The surface that this antibody Fv covers on the cyanophage baseplate Pam3 plug gp18 domain-containing protein comprises an acidic turn, the partly hydrophobic strands around it, a neighbouring loop and one face of a helix. All structures and effects described here come from computation, and none has been measured experimentally.

Target sequence: MAQYLKIDLVEKYNNSYSVILEEVEYRIEIKYNRRNDGWYLSFYDPQTYDLDADDNSDSMILGGKKLMPNQNILWRSNDDRLPTGVLAPMDTTRSENPAPVSLDNLGTSKQYELIYFTRQQVIDSQDG

Starting heavy chain (HC) and light chain (LC): VH: EVQLVESGGGLVQPGGSLRLSCAASGYTFEYYPIHWVRQAPGKGLEWVGMIYPDIGKTRFNPNFKDRFTISADTSKNTAYLQMNSLRAEDTAVYYCATPIGEGTALDYWGQGTLVTVSS VL: DIQMTQSPSSLSASVGDRVTITCKSSQSLYDSLNGKNQLAWYQQKPGKAPKLLIYWADKLQSGVPSRFSGSGSGTDFTLTISSLQPEDFATYYCQQDLLMPYTFGQGTKVEIK

The two are predicted to dock like this:
């Protein structure tokens, strides 16, 4: 039984999604940076987030985390509002030397899929 | 056998404080959250809040977050509900419960402990 | 918060009857991440804690008799007891566990006719 988030589309340079992670709703943004060919993810409070605003810093919970292969975006984050599990771009090819997460390799059926594992899934995992 | 046993209920005056305990056994306490659910006499069920005992993170029903706190002591396999500034409407049986099975549904419950808030 | 509304508030039935209780939520309980409807049913007898019967809307909890079943999706859910037994006279609650705070229906009391 799979209990994980798979985000279907990241082909636009600036993406925004509502998502429920472990019974809490979040607004997430996934933005591409052309200078370093990298993707960045931020978490926002959906109650105060404004789709039309230029500046959502007041609703930001976690800002500008670079997506790195198989690395938990939430690691070392101390904000109590954040989810308790693991959110990572998971390498579906299981390469020993994975390519960086870049414009063309993140998304549904691509090398990297953005996957959320619940706290319980991490605890139950024999790899954890 | 999984067991949850609440204690610490009793009679308290309005404005008073009370700490409830939930003693757990028969499973790995730190692996599963503890929830508190209350039921006023003759009324339905109300979720109070929860704790992840291994990391100490809590979530609360907004109705209670300023007056109630939840904590856990993994060395004693016990969760606590600290209730402050108690009101008559807080009179209820307080249950602890845990979702050990699949998903998040509450499959194990204690027997409850009665808190009465009365002059 | 997600409001949960049960119907009926009470009913009278005889042993052997088929009993149906409905539960409506103020928003969809479908979780697209895990593909489950986050709806549980509990039974409670006087002086006792609630007992989980059904989770994920239609999954029978271990140890619960097969005469209990759940159905529905989205906002409309049903608990069915196919042939009521004497031990089934109790109050039944639906509960959503999609979003905290978790919320319960007001309850349905099933009484002997």

Numbering is sequential along each chain, and residues without an HC or LC label belong to the target. Initially, CDR-H1 and CDR-H2 meet the helix at R119, Q120 and I123, while CDR-H2 also engages the loop from D80 to T84. CDR-L3 lies against I20 and E23 to E25, and CDR-L1 reaches L5. Each trial modifies the baseline, the best design up to that point.

Trial 1 introduces LC G35K and LC M100L, which together are predicted to improve binding. LC position 35 has no persistent target contact as either glycine or lysine. LC L100 keeps the methionine's packing on E23 and its backbone-to-backbone hydrogen bond with that residue. Elsewhere, HC I55 leaves T84 and HC R59 leaves V24. The contacts do not explain the gain, but both substitutions enter the baseline.

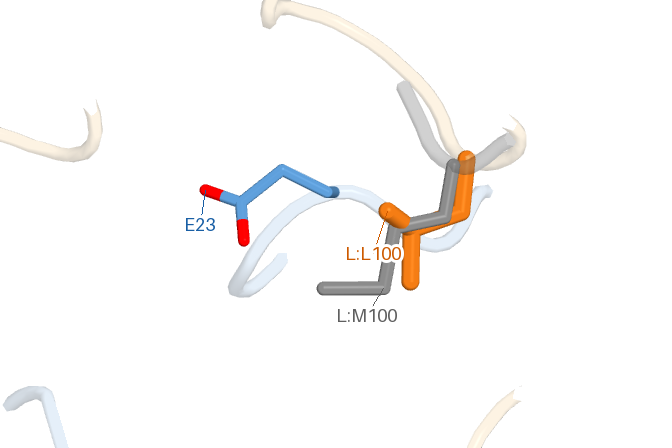
LC M100L beside target E23, with the old side chain in gray, the new one in orange and the target in blue. Throughout, dashed lines are the polar contacts of just the one model drawn; the discussion ignores those that don't recur across predictions.

In trial 2, HC D54Q with LC L99V makes predicted binding much weaker. In the baseline, HC D54 forms a salt bridge with R119, and LC L99 rests against I20, V24 and E25. The variant cannot be placed reliably, so its contacts are unknown. Removing the charge and shortening the hydrophobic side chain plausibly loosen two separate parts of the interface. The baseline is retained.

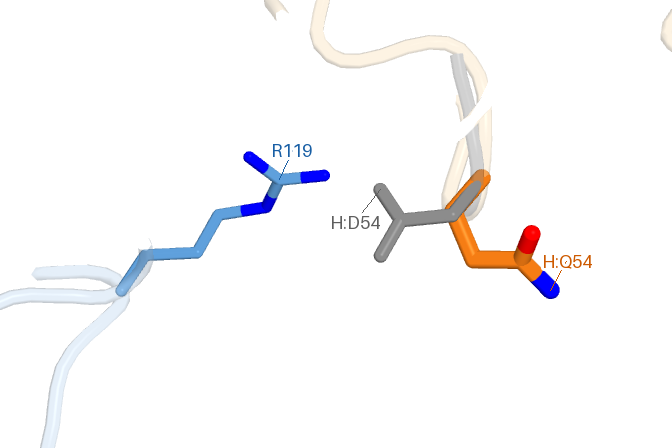
HC D54Q near target R119, with the variant superimposed on the baseline pose.

Trial 3 combines HC D54W with LC L99R and is predicted to be severely damaging. The modelled complex is again too uncertain to read. Tryptophan, like glutamine, offers R119 no negative charge, while arginine brings a charge to a partly hydrophobic site. Either could account for the result, and neither is kept.

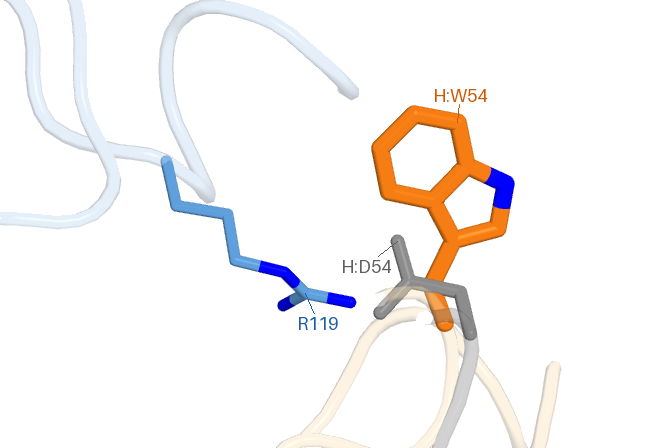
HC D54W and target R119, with the variant overlaid on the baseline pose.

Trial 4, LC L33I with LC D97K, is predicted to impair binding. LC L33 packs against L5, I7 and V19 in the baseline, whereas the β-branched isoleucine retains only L5. LC K97 replaces a marginal contact with a salt bridge to E23, and HC I55 gains packing on T84 and R119. An attractive new charge pair thus does not ensure a better prediction, and the baseline stands.

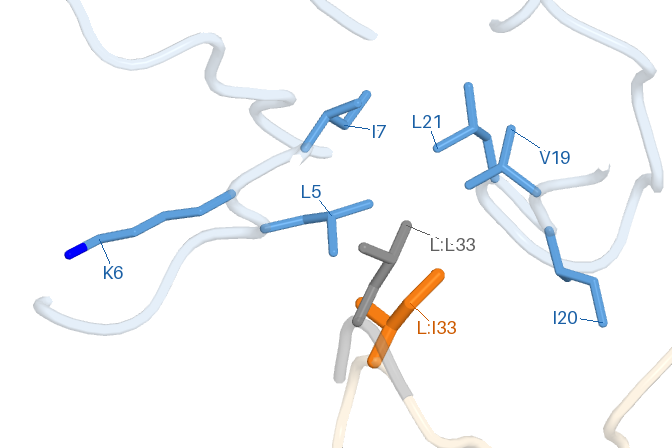
LC L33I among target L5, I7, V19 and their neighbours.

With HC Y32E and LC L33F in trial 5, predicted binding is far weaker. HC Y32 lies against Q120, which the glutamate scarcely reaches. LC F33 keeps L5 but exchanges I7 and V19 for Y4 and T118. HC I55 regains T84, while HC K57 loses its hydrogen bond to the D80 backbone. Loss of aromatic packing on the helix may contribute, although the two effects cannot be separated. Both substitutions are discarded.

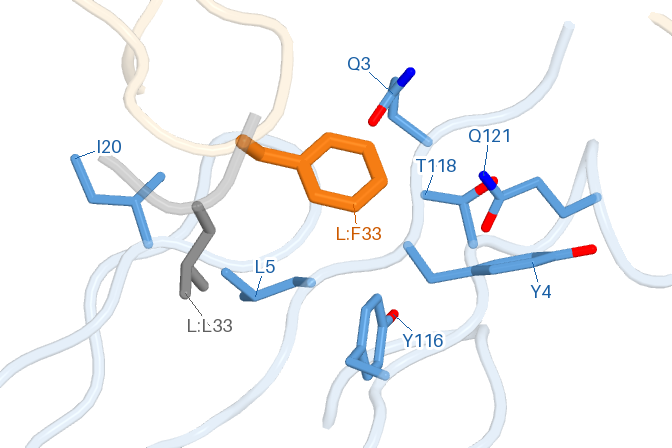
LC L33F with nearby target residues, including Y4, L5 and T118.

Trial 6 pairs HC Y31N with HC P33R and is predicted to be advantageous. HC P33 only grazes R119, but the arginine forms salt bridges with E22 and E23, complementing the acidic turn. HC N31 preserves the tyrosine's packing on I123, replaces packing on D127 with a hydrogen bond, and shifts its backbone hydrogen bond from R119 to Q120. HC Y52 also gains a hydrogen bond to T84, and HC I55 settles against T84 and R119. The new charge pairs are a plausible source of the gain, though neither substitution is tested alone. Both are carried forward.

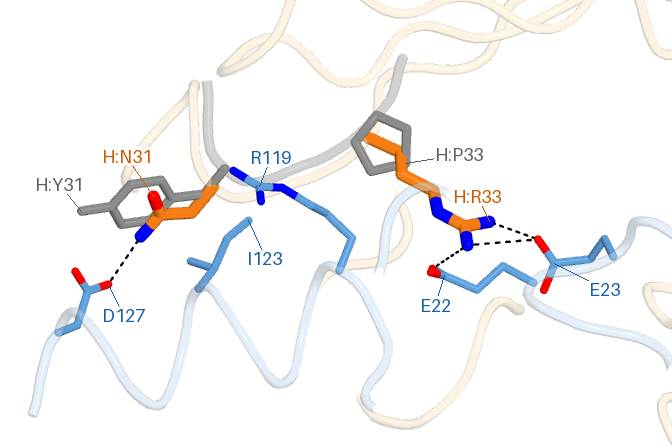
HC Y31N and HC P33R with target E22, E23, R119, I123 and D127.

In trial 7, LC L33R and LC D97L are predicted to impair binding. LC L33 now packs only on L5, as does the arginine, and LC position 97 stays at the fringe of E23. These nearly unchanged contacts leave the decline unexplained. The baseline is kept.

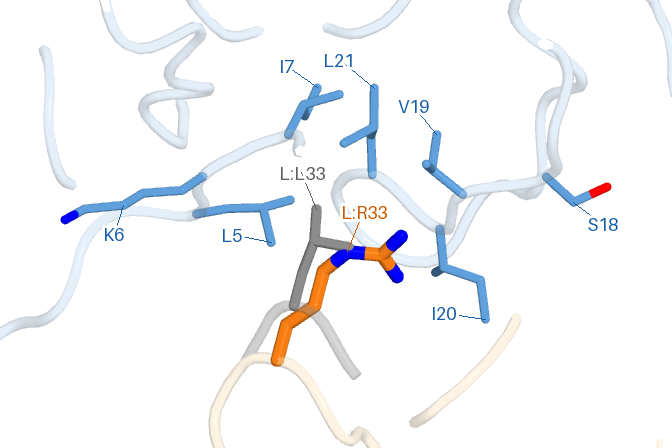
LC L33R beside target L5 to I7 and S18 to L21.

Trial 8 makes LC L98V and LC Y102N, and predicted binding is weaker. LC L98 packs against I20 and LC Y102 against E23, but their smaller replacements only brush the target. LC L99 also loses V24, HC Y52 loses its hydrogen bond to T84, and LC D97 comes close to the like-charged E23. Reduced packing and charge repulsion probably outweigh a restored contact between HC R59 and V24. Neither substitution is adopted.

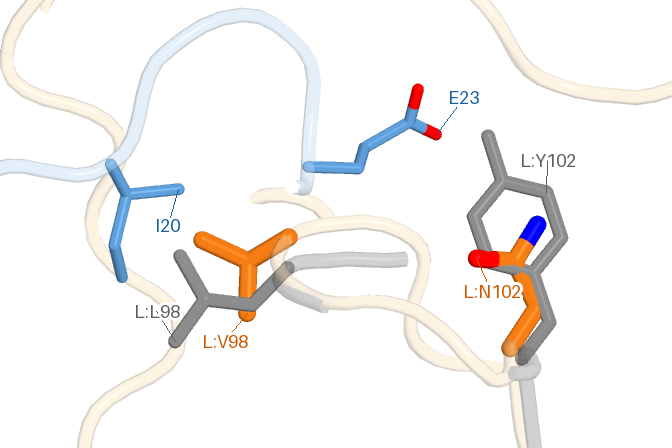
LC L98V and LC Y102N with target I20 and E23.

HC Y52Q and HC R59E, in trial 9, are predicted to be highly damaging. HC Y52 packs on T84 and R119 and hydrogen-bonds to T84, while HC R59 bonds to the backbone of D80 and L82. No dependable pose emerges for the variant. Glutamate cannot donate hydrogen bonds to backbone carbonyls and may be repelled by this acidic loop, and glutamine lacks the ring's packing surface. The baseline is unchanged.

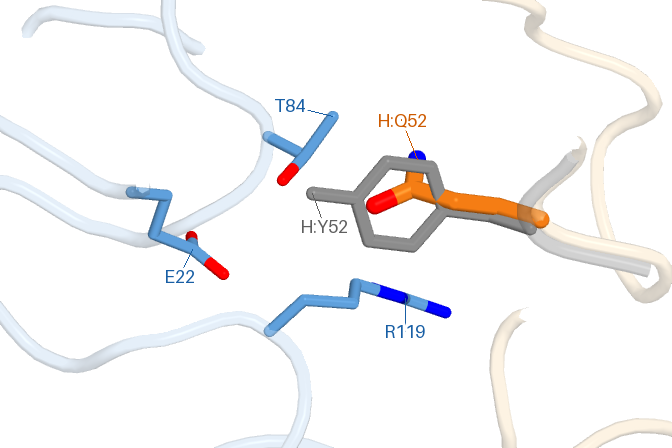
HC Y52Q near target E22, T84 and R119, superimposed on the baseline pose.

Trial 10 joins HC R59W to LC L98F and is predicted to impair binding greatly. The original side chains engage the loop backbone and I20 respectively, but the variant's placement is unresolved. Tryptophan probably cannot reproduce the hydrogen bonds of the guanidinium group, consistent with trial 9, although the bulkier LC F98 may also contribute. Both are set aside.

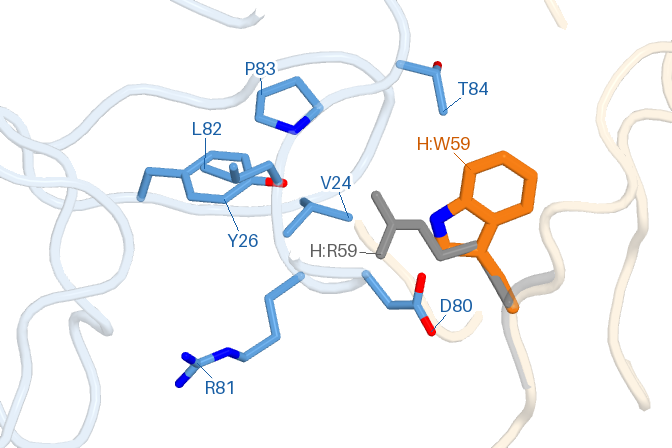
HC R59W overlaid on the baseline pose, with target V24, Y26 and D80 to T84.

In trial 11, LC N34F with LC L98H is predicted to be tolerated, leaving binding about the same. LC H98 preserves packing on I20, and LC F34 trades a faint contact with L5 for packing on Q3. LC L33 additionally reaches Q3 and Y116, and HC R59 hydrogen-bonds to Y26. The added contacts bring no clear net benefit, so the baseline remains.

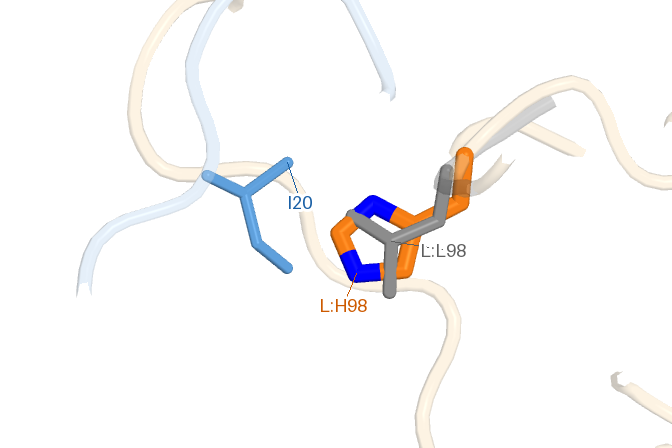
LC L98H beside target I20.

Trial 12 introduces HC Y52L and LC Y102N, and predicted binding is much weaker. The baseline tyrosines cover T84 and R119 on one side and E23 on the other, and without them the Fv has no reliably modelled position. LC Y102N also occurs in the milder decline of trial 8, which suggests a cost to losing HC Y52, though the differing partner substitutions prevent a firm assignment. The pair is not retained.

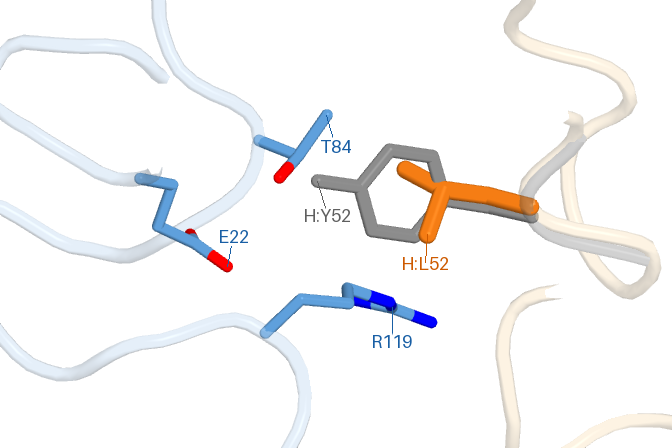
HC Y52L with target E22, T84 and R119, laid over the baseline pose.

Trial 13, HC D54N with HC T104S, is predicted to be damaging. Asparagine gives up the salt bridge to R119 and only skims R119 and I123, while HC position 104 remains marginal to E23. HC R33 loses its bridge to E22, although LC Y102 gains a hydrogen bond to E23. Since asparagine nearly matches aspartate in shape, charge seems to matter at HC position 54, in keeping with trials 2 and 3. The baseline stands.

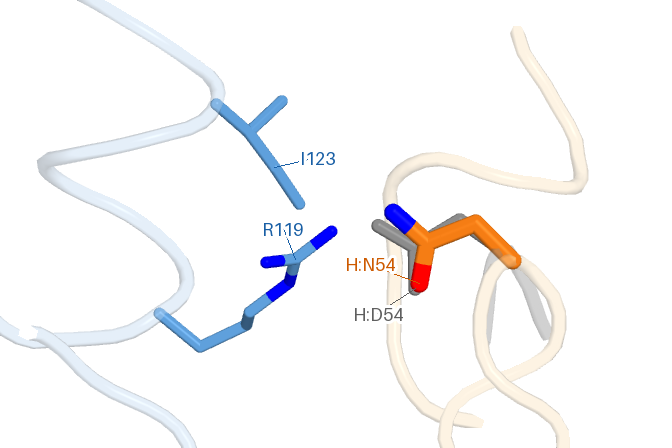
HC D54N beside target R119 and I123.

In trial 14, HC Y32F and LC L100A are predicted to impair binding. HC F32 still lies against Q120, and HC R59 regains V24. LC A100 keeps the backbone hydrogen bond with E23 but no longer packs against it. That lost packing is a reasonable explanation, though a role for the missing hydroxyl cannot be excluded. Neither substitution is kept.

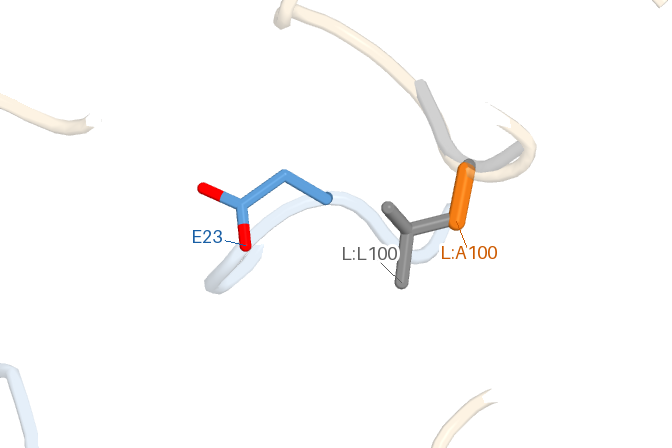
LC L100A next to target E23.

The best design overall is therefore that of trial 6, which carries HC Y31N, HC P33R, LC G35K and LC M100L and has stronger predicted binding than the start.

Final sequences: VH: EVQLVESGGGLVQPGGSLRLSCAASGYTFENYRIHWVRQAPGKGLEWVGMIYPDIGKTRFNPNFKDRFTISADTSKNTAYLQMNSLRAEDTAVYYCATPIGEGTALDYWGQGTLVTVSS VL: DIQMTQSPSSLSASVGDRVTITCKSSQSLYDSLNKKNQLAWYQQKPGKAPKLLIYWADKLQSGVPSRFSGSGSGTDFTLTISSLQPEDFATYYCQQDLLLPYTFGQGTKVEIK

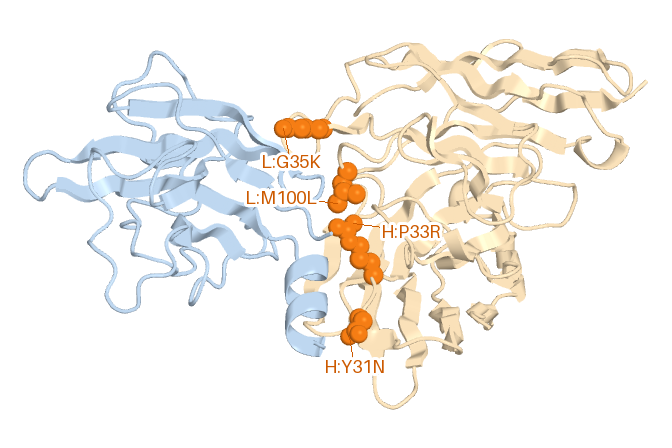
The final complex, with the target in pale blue, the binder in pale orange and side chains that differ from the start as orange spheres.

For this target, the predictions favor complementary charges supported by close packing. The preferred heavy chain offers an arginine at HC 33 to E22 and E23, an aspartate at HC 54 to R119, and long, basic hydrogen-bond donors at HC 57 and HC 59 to the backbone of D80 and L82. HC Y52 and HC I55 cover T84 and R119, while polar HC N31 and aromatic HC Y32 meet the helix. In the light chain, leucines at LC 98 to 100 and the ring of LC Y102 cover I20 and E23 to E25, with histidine tolerated at LC 98 in the one pairing tested. Leucine remains the preferred residue at LC 33, against L5.

Because all substitutions come in pairs, these individual preferences are inferences. Taken together, the predictions argue against neutralizing HC D54, replacing HC Y52 or HC R59, or shrinking the contacting side chains of CDR-L3, and they caution against assuming that an extra contact strengthens binding.